Scientist: How does a helix grip a greasy patch edged with acids, where burying hydrocarbon can also strip water from a charge? That is the problem posed by this Pedobacter protein, annotated as bacteriocin-protection, YdeI or OmpD-associated.

The target is: MSALLLDKILMLEKFPGKGGWTFVRLPEIKTPSGKPLGWDKVRALFDDFEVSEMGLLSLGNGQRFLPVKSQIRKSIGKQAGDQIRLQLFARIKELDVRAEFLLCLEDDPEALTHFQSWKAQEREKYISWIEQAQNTEQQVERMAQAVDRIAAGLFFTS

The starting 64-residue minibinder is: MPTREELMEEIRRQMREARSEEGRRAFRRLFEELESGGPDIQAIYFALLRLMVRLRTEERRERR

Modelled complex:
């Protein structure tokens, strides 16, 4: 489930000049942390048409916009001058099991030292086993078991 | 991904079930960050998962 960032009726605009892009200007978007929305990607709904991943672009005056390409315009039957309902959602990051496990090892110096001394093949056995977990609870349990065993110097199959 | 409310309830559960005062305080600090409108929900969720791993690893060692 994605965090809703914006749900507004906005006007489609067109940059002046031949071949100018159709776009929608974004109002200020505040995140729950109070940080401005950066380079992050978003999931967007233009009326009913979903674009799974878009980057916010800069107008050069502190404002951001989204291009509304012809595929989108054709799907929603709209053009510059028309209003659209724009919904933006934060792109959900998938858990990077490898990165999170390494962070857990950093909290345990003995485990980190052993793990780093091993050949990649042996390290990958633990990581693969953790990645195969079927849900988050199993993932946490496998990581805890792994850290404990690695701190004791145990290879995956010992 | 849990919602903000689901994440708050999960952290409350972890605080109730914590086996040490140190663990309970760590969960409480995380809950307070979430409640105050802290960083994005995903970052807090990942921090929760890592805290759970650390505490379960410590519990396994204490049982030996």
């Amino acid at each position: 489930m994605s965090a809703l960032l914006l749900d507004k009726i906005l006007m489609l605009e067109k940059f002046p000049g031949k071949g100018g892009w159709t776009f929608v200007r974004l109002p200020e978007i505040k995140t729950p942390s109070g940080k401005p929305l950066g380079w992050d990607k978003v999931r967007a709904l233009f009326d009913d048409f979903e674009v799974s991943e878009m980057g916010l672009l800069s107008l050069g005056n502190g404002q951001r916009f989204l291009p509304v390409k012809s595929q989108i315009r054709k799907s929603i039957g709209k053009q510059a001058g028309d209003q659209i309902r724009l919904q933006l959602f934060a792109r959900i990051k998938e858990l990077d099991v490898r990165a999170e496990f390494l962070l857990c090892l950093e909290d345990d110096p003995e485990a980190l030292t052993h793990f780093q001394s091993w050949k990649a093949q042996e390290r990958e056995k633990y990581i693969s086993w953790i990645e195969q977990a079927q849900n988050t609870e199993q993932q946490v349990e496998r990581m805890a078991q792994a850290v404990d065993r690695i701190a004791a110097g145990l290879f995956f199959t010992s | 991904m849990p919602t903000r409310e689901e994440l708050m309830e999960e952290i409350r559960r972890q605080m109730r079930e914590a086996r040490s005062e140190e663990g309970r305080r760590a969960f409480r600090r995380l809950f307070e960050e979430l409640e105050s409108g802290g960083p994005d929900i995903q970052a807090i969720y990942f921090a929760l998962l890592r805290l759970m791993v650390r505490l379960r690893t410590e519990e396994r060692r204490e049982r030996r």

Colleague: Every structure and binding outcome here is computed, with no measurement behind it. The binder's third helix lies across target Leu95, Cys104, Val140 and Ala144, while its arginines pair with target acids including Glu100, Glu141 and Asp148. The binder's N-terminus meets a target loop at Ile92.

Scientist: Each mutant edits the parent, the best binder so far. Take Pro2Met and Arg60Leu. Pro2 has no steady contact, while Arg60 pairs with target Glu141 and rests on Gln145 and Asp148. What's the predicted effect on binding?

Colleague: Positive, so this becomes the parent. Met2 grazes target Trp39. Leu60 gives up the salt bridge but adds Ala144 to its packing. Leucine may suit that small hydrophobic surface, though either edit could be responsible.

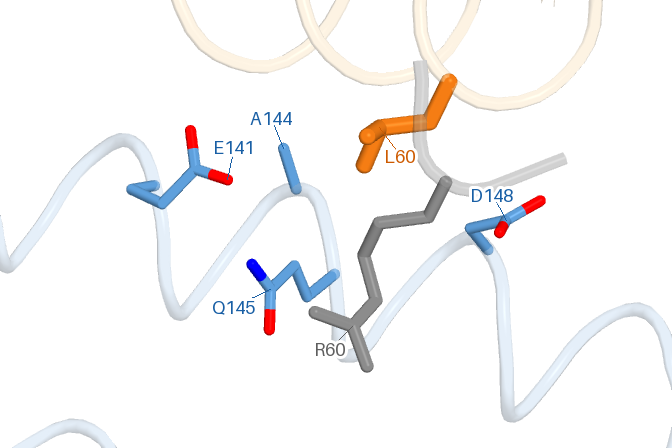
Arg60Leu beside target Glu141, Ala144, Gln145 and Asp148, with the old side chain gray, the new orange and target residues blue. In every panel, a dashed line is a polar contact in that particular model; the text follows the consensus of the predictions, so the two can differ.

Scientist: Consider Met1Gln, Asp40Gln, Met52Asp and Thr57Ser. Met1 touches target Ile92, Asp40 grazes the target's own Asp40, Met52 covers Val140, and Thr57 meets Val147 and Asp148. Is affinity predicted to rise or fall?

Colleague: It falls sharply, and no reliable pose emerges. Putting a carboxylate against the target's greasy Val140 is one plausible cost.

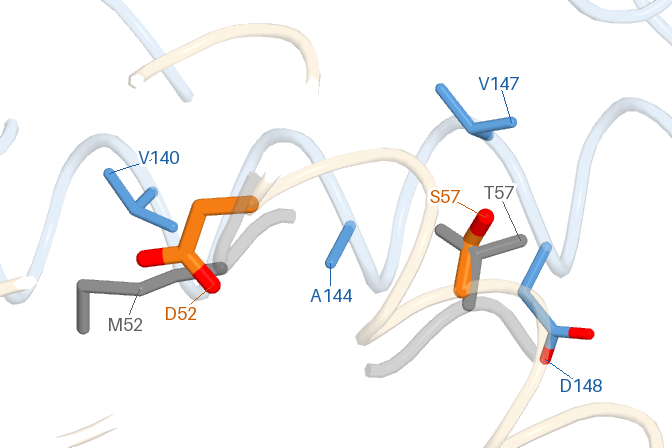
Thr57Ser and Met52Asp with target Val140, Ala144, Val147 and Asp148.

Scientist: What about Gln42Asn and Tyr45His? Gln42 lies against target Trp39, Ile92 and Lys93, hydrogen-bonding to the Lys93 backbone. Tyr45 brushes Thr136. Does the mutant match, exceed or fall short of the parent?

Colleague: Its predicted binding falls short. The pose shifts, Asn42 only skims Trp39 and Lys93, and His45 finds no steady partner. The shorter amide may struggle to reach the loop.

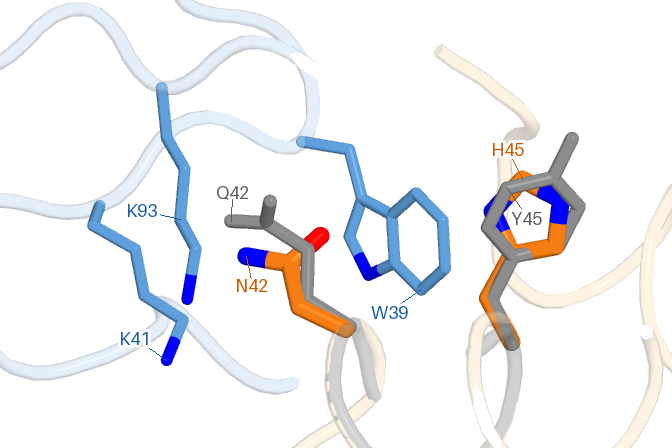
Gln42Asn and Tyr45His with target Trp39, Lys41 and Lys93.

Scientist: Try Arg4Lys and Pro39Ala. Arg4 has no steady contact, and Pro39 grazes target Asp40. What's the computed effect?

Colleague: Negative. Neither new residue engages the target, yet the binder shifts, losing Met1's contact with Ile92 and Gln42's hydrogen bond. The edited residues' own contacts don't explain that.

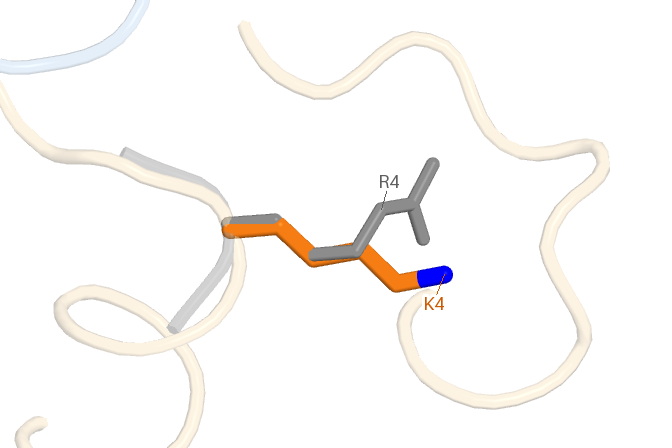
Arg4Lys, with no target residue close enough to draw.

Scientist: Now Gly38Ala, Gln42His, Leu60Tyr and Arg61Phe. Gly38 is free of the target, and Gln42 holds its Lys93 loop. Leu60 covers Ala144, Gln145 and Asp148, and Arg61 pairs with Asp108 and Asp148. Does the mutant gain or lose affinity?

Colleague: It is predicted to lose a great deal, with no convincing placement. Phenylalanine cannot replace Arg61's salt bridges, which may contribute.

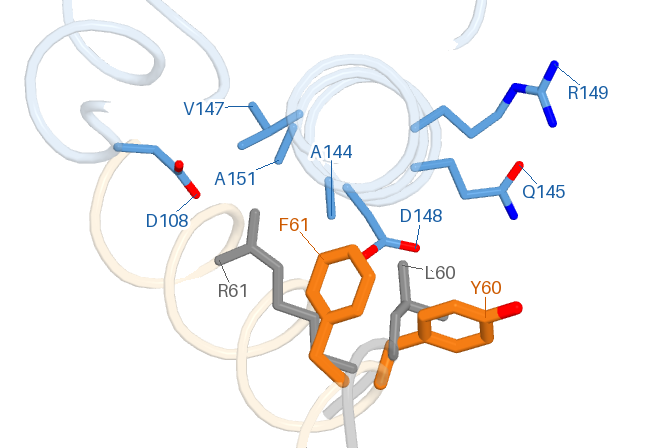
Leu60Tyr and Arg61Phe near target Asp108, Ala144, Gln145 and Asp148.

Scientist: Take Met1Tyr, Pro39Leu, Leu60Ala and Arg64Glu. Met1 and Pro39 meet target Ile92 and Asp40 respectively, Leu60 covers the Ala144 patch, and Arg64 pairs with Asp148. How does binding compare with the parent's?

Colleague: It falls far short in the prediction, and the pose is uncertain. Glu64 would put acid beside acid, and Ala60 would cover less surface, but their costs can't be separated.

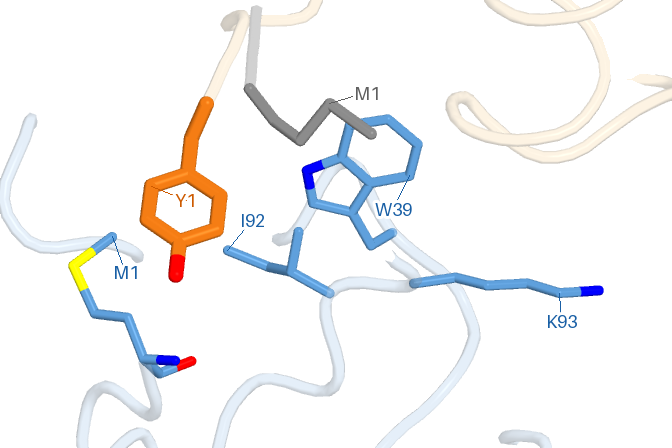
Met1Tyr near target Trp39, Ile92 and Lys93.

Scientist: Consider Arg4Phe, Phe46Trp, Arg50Ile and Val53Thr. Arg4 is unengaged, and Phe46 touches target Leu95 and Glu100. Arg50 pairs with Glu100 while lying across Leu103 and Cys104. Val53 nestles among Cys104, Val140, Met143 and Ala144. What's the predicted effect?

Colleague: Strongly negative, with no dependable complex. The edits remove a partner for Glu100 and bring a hydroxyl to a hydrophobic pocket, both likely penalties.

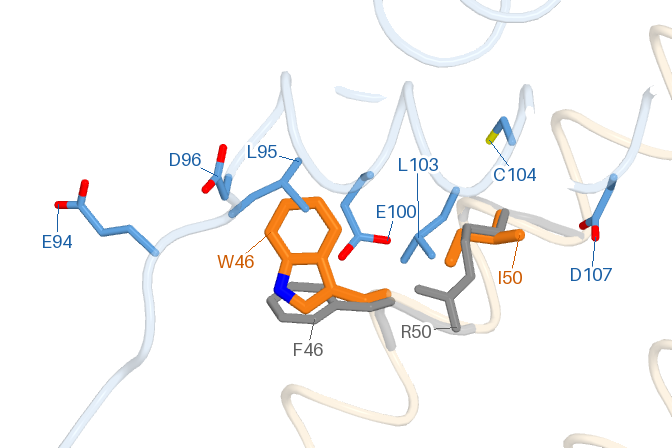
Phe46Trp and Arg50Ile near target Leu95, Glu100, Leu103 and Cys104.

Scientist: What about Met1Ile, Tyr45Arg, Phe46Leu and Leu60Met? The old residues touch, in order, target Ile92, Thr136 lightly, Leu95 and Glu100, and the Ala144 patch. Is affinity gained or lost?

Colleague: Neither: predicted affinity is about conserved, and the parent stays. In a shifted pose, Ile1 grazes Glu94, Arg45 pairs with Glu100, Leu46 meets Leu95 and Leu103, and Met60 keeps Ala144 and Gln145. Gln42 loses hold of Lys93, so gains and losses may cancel.

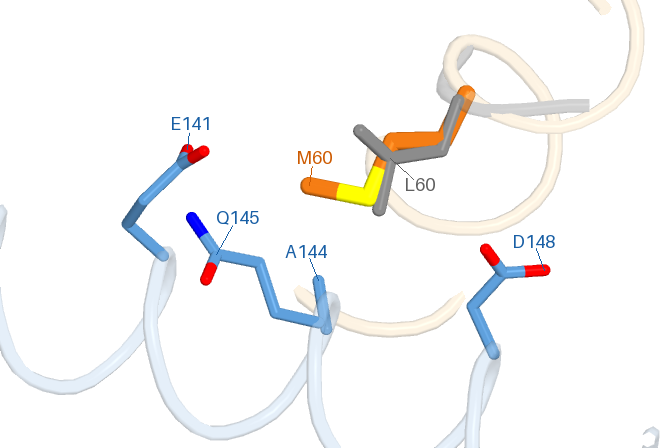
Leu60Met with target Glu141, Ala144, Gln145 and Asp148.

Scientist: Try Ser20Thr, Gly38Leu, Ile41Leu and Phe46Gly. Ser20 and Gly38 have no steady contacts, Ile41 touches the target's Gly38, and Phe46 rests on Leu95 and Glu100. Does this match, exceed or trail the parent?

Colleague: It exceeds it in predicted binding and becomes the parent. The binder shifts so that Leu38 reaches target Pro32, Leu41 meets Ile92, and Tyr45 settles on Ile92 and Leu95. Thr20 stays unengaged, and Gly46 barely reaches its old partners. Removing the ring may let neighboring side chains fit the loop better, though no edit is isolated.

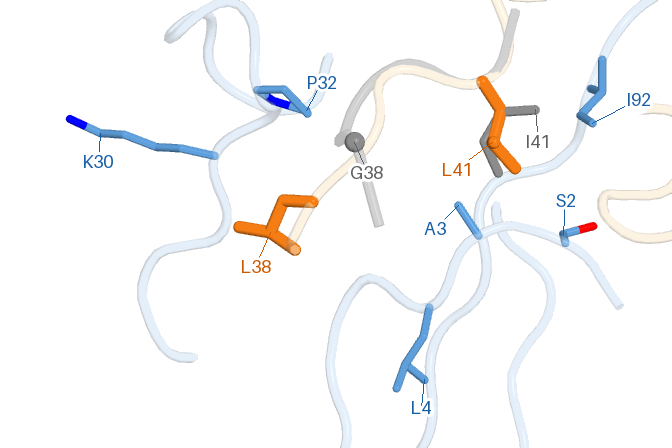
Gly38Leu and Ile41Leu near target Pro32 and Ile92.

Scientist: Now Leu38Trp, Gln42Asp, Tyr45Ile and Thr57Leu. Leu38 touches target Pro32, Gln42 bonds to the Lys93 backbone, Tyr45 covers Ile92 and Leu95, and Thr57 meets Val147 and Asp148. What's the modelled effect on binding?

Colleague: Negative. The pose moves, Trp38 has no steady partner, and Ile45 keeps only Leu95, while Leu57 retains the old contacts. Asp42 pairs with target Lys41 but sits near Glu53 and loses the backbone bond. Repulsion and thinner loop packing may outweigh the new salt bridge.

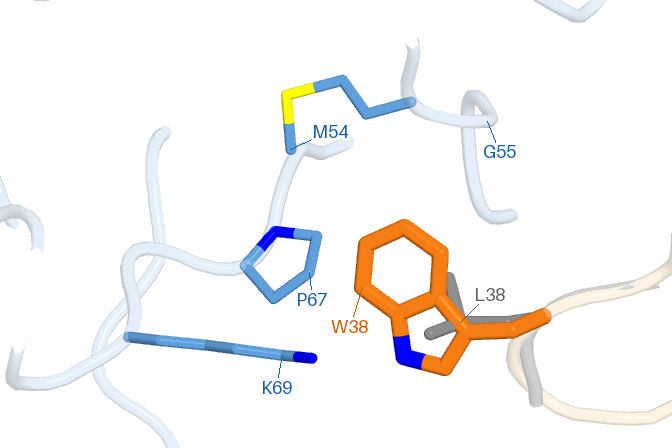
Leu38Trp with target Met54, Gly55, Pro67 and Lys69.

Scientist: Take Met1Gln, Tyr45Phe, Arg50Ser and Arg56Ala. Met1 touches target Ile92 and Lys93, and Tyr45 covers Ile92 and Leu95. Arg50 pairs with Glu100, and Arg56 pairs with Glu141 while touching Ala144. Does affinity rise or fall?

Colleague: Predicted affinity drops steeply, leaving no trustworthy pose. Those arginines supply both charge and a long stem for packing, and small replacements probably provide too little of either.

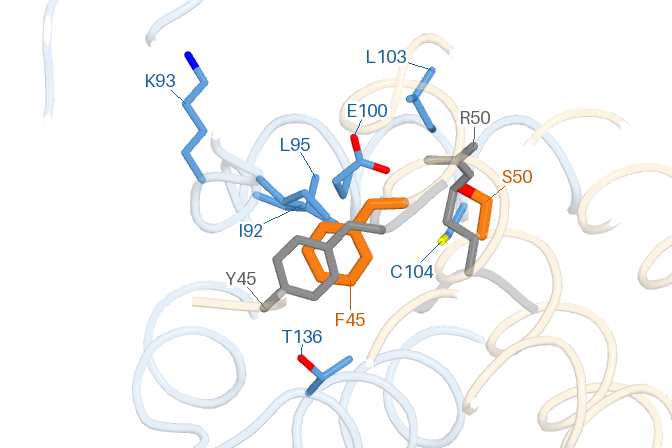
Tyr45Phe and Arg50Ser with target Ile92, Leu95, Glu100 and Leu103.

Scientist: Consider Arg4Lys, Leu7Asn, Leu41Phe and Val53Tyr. Arg4 touches target Ala3, both leucines press on Ile92, and Val53 occupies the pocket by Met143. Where does this stand against the parent?

Colleague: Far below it in computed binding, without a credible pose. Tyrosine may be too bulky for the pocket, and asparagine too polar for Ile92.

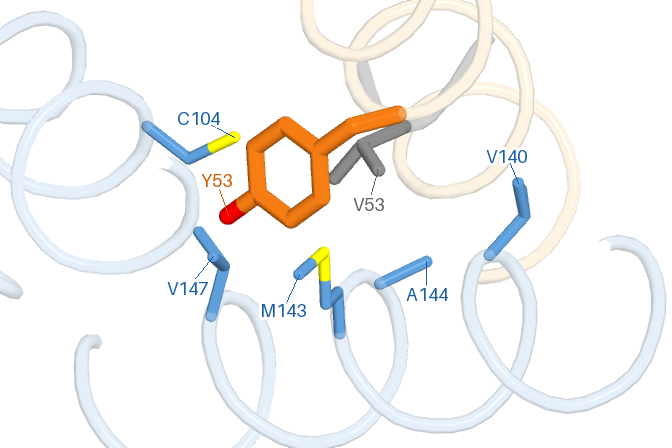
Val53Tyr with target Cys104, Val140, Met143, Ala144 and Val147.

Scientist: What about Met1Ser, Arg4Lys, Gln42Glu and Tyr45His? Met1 lies on target Ile92 and Lys93, Arg4 on Ala3, and Tyr45 on Ile92 and Leu95, while Gln42 bonds to the Lys93 backbone. What's the predicted effect?

Colleague: Positive, making this the parent. Ser1 hydrogen-bonds to target Arg91, which also gains packing from binder Thr3 and a salt bridge from Glu6. Lys4 skims the target's N-terminus and Ile92, Glu42 lies against Ile92 and Lys93, and His45 keeps Leu95. A small polar first residue may help the terminus settle on Arg91. Lys4 and His45 also occur in poorer mutants, so context seems to matter.

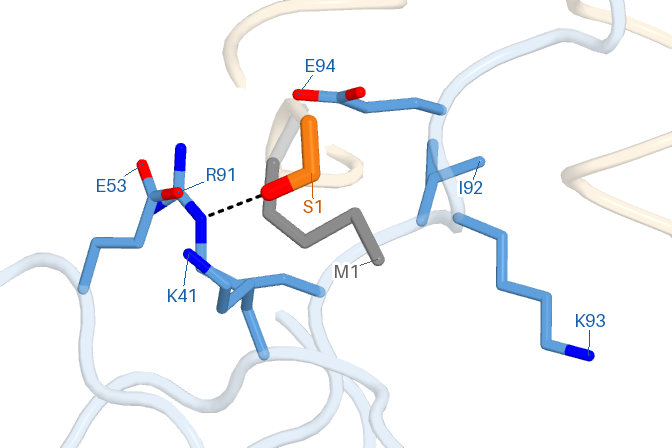
Met1Ser near target Arg91, Ile92, Lys93 and Glu94.

Scientist: Try Lys4Ala, Arg50Glu, Val53Asn and Arg56His. Lys4 has only those glancing contacts, the arginines pair with target Glu100 and Glu141, and Val53 fills its pocket. Does the mutant gain or lose affinity?

Colleague: It loses heavily in the prediction, with no well-defined pose. Glu50 would face a like charge, and Asn53 would bury an amide among nonpolar groups. Either could be costly.

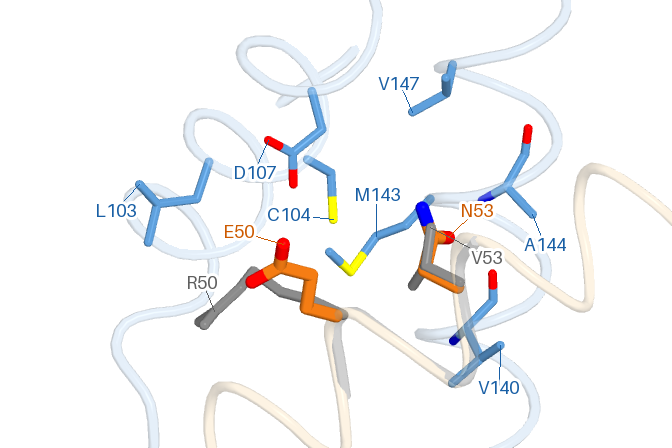
Val53Asn and Arg50Glu near target Leu103, Cys104, Val140 and Met143.

Scientist: Now Lys4Arg, Arg50Gln, Met52Ser and Leu60Val. Lys4 skims the target, Arg50 pairs with its Glu100, Met52 covers Val140, and Leu60 covers Ala144 and Gln145. Does this match, exceed or trail the parent?

Colleague: Predicted binding trails far behind, and the placement is unreliable. Glutamine lacks the charge, and the shorter side chains probably leave hydrophobic surface uncovered.

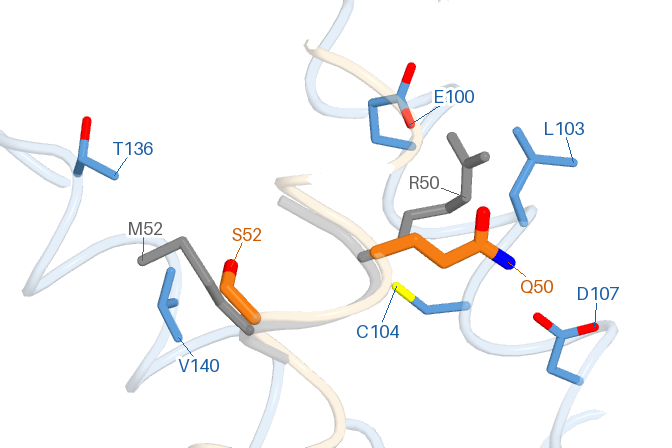
Arg50Gln and Met52Ser near target Glu100, Leu103, Cys104 and Val140.

Scientist: Take Lys4Arg, Glu42Gln, Leu49Phe and Thr57Ile. Lys4 brushes the target's N-terminus, Glu42 meets Ile92 and Lys93, Leu49 touches Leu95, Glu100 and Met143, and Thr57 rests on Asp148. What's the computed effect?

Colleague: Roughly neutral, so the parent stays. Phe49 adds Thr136, Gln139 and Val140, and Ile57 moves onto Ala144 and Val147. Arg4 packs on target Met1 and Ser2, and Gln42 bonds to the Lys93 backbone. However, much of the binder's hold on Arg91 disappears, perhaps offsetting the extra packing.

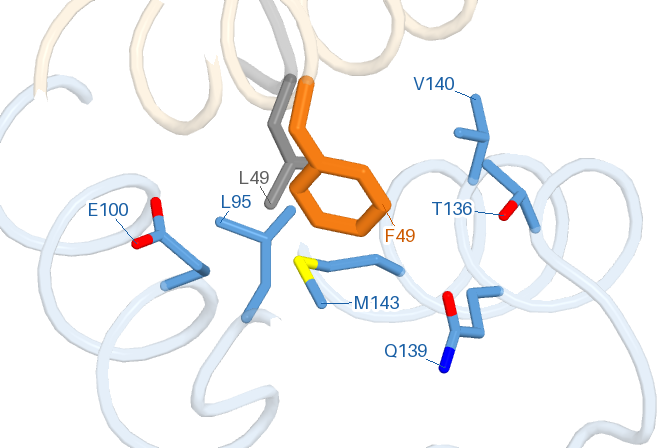
Leu49Phe with target Leu95, Glu100, Thr136, Gln139, Val140 and Met143.

Scientist: Consider Ser1Met and Glu42Asn. Ser1 hydrogen-bonds to target Arg91, and Glu42 lies against Ile92 and Lys93. Is affinity gained or lost?

Colleague: The prediction is a loss. Met1 packs on Arg91 and Ile92 without serine's hydrogen bonds, and binder Met2 loses its packing and backbone bond with Ile92. Asn42 does bond to the Lys93 backbone, but gives up packing. Both edits may loosen the grip on this loop.

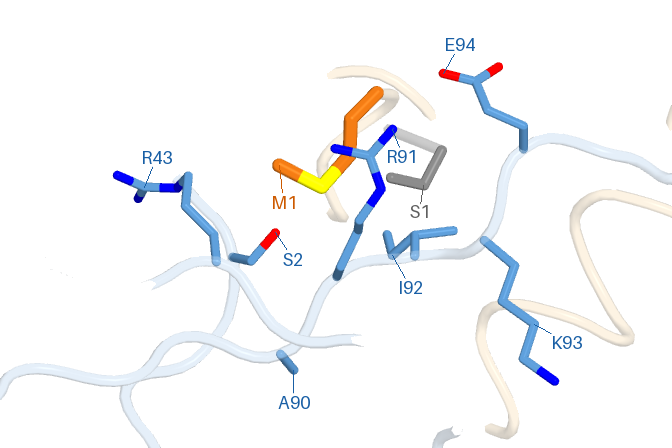
Ser1Met near target Arg91, Ile92, Lys93 and Glu94.

Scientist: What about Ser1Met, Lys4Arg, Leu49Phe and Thr57Ile? Ser1 bonds to target Arg91, Lys4 skims the N-terminus, Leu49 touches Leu95, Glu100 and Met143, and Thr57 meets Asp148. How does binding compare with the parent's?

Colleague: It is predicted to fall far short. Phe49 and Ile57 pack as they do in the neutral mutant, but Met1 and Arg4 only graze the loop, and Glu6 loses its salt bridge to Arg91. That neutral mutant differs only in having Ser1 and Gln42, which points to the loop contacts without singling out either position.

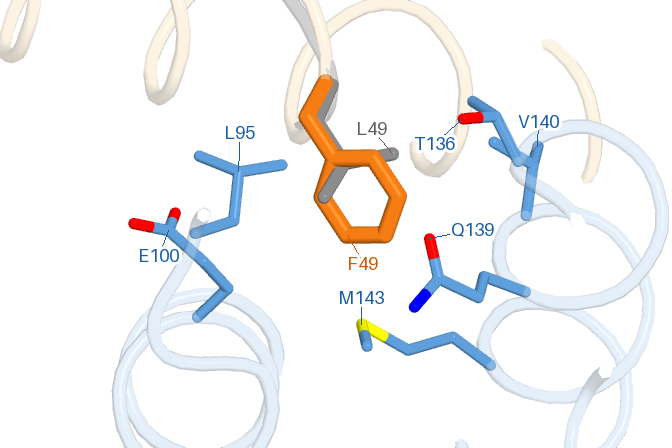
Leu49Phe with target Leu95, Glu100, Val140 and Met143.

Scientist: Which design comes out best overall?

Colleague: The current parent, with a confidently modelled interface and far better predicted binding than the start. It carries Met1Ser, Pro2Met, Arg4Lys, Ser20Thr, Gly38Leu, Ile41Leu, Gln42Glu, Tyr45His, Phe46Gly and Arg60Leu.

Its sequence is: SMTKEELMEEIRRQMREARTEEGRRAFRRLFEELESGLPDLEAIHGALLRLMVRLRTEELRERR

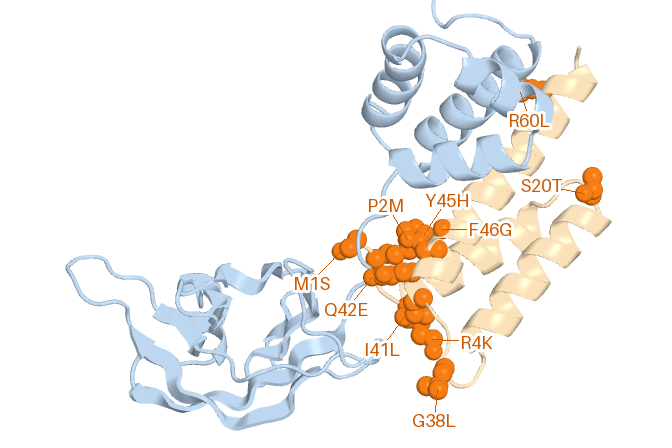
The final complex, with the target pale blue, the binder pale orange and side chains that differ from the start as orange spheres.

Scientist: So what does this target want from a binder?

Colleague: The predictions favor a hydrophobic strip bordered by positive charge. Binder Leu49, Met52 and a compact Val53 cover the surface from target Leu95 to Ala144, with a leucine-sized side chain at 60. Arg50 pairs with target Glu100, Arg56 with Glu141, Arg61 with Asp108 and Asp148, and Arg64 with Asp148.

At the target loop, they favor Ser1 and Glu6 against Arg91, hydrophobic Met2, Leu7 and Leu41 around Ile92, and glutamate or glutamine at binder position 42.

They disfavor removing those arginines, shortening residue 42, putting small polar residues at 52, or making 53 polar or bulky, although all these edits come bundled with others. Extra packing at 49 and 57 brings no predicted gain in mutants whose hold on Arg91 weakens.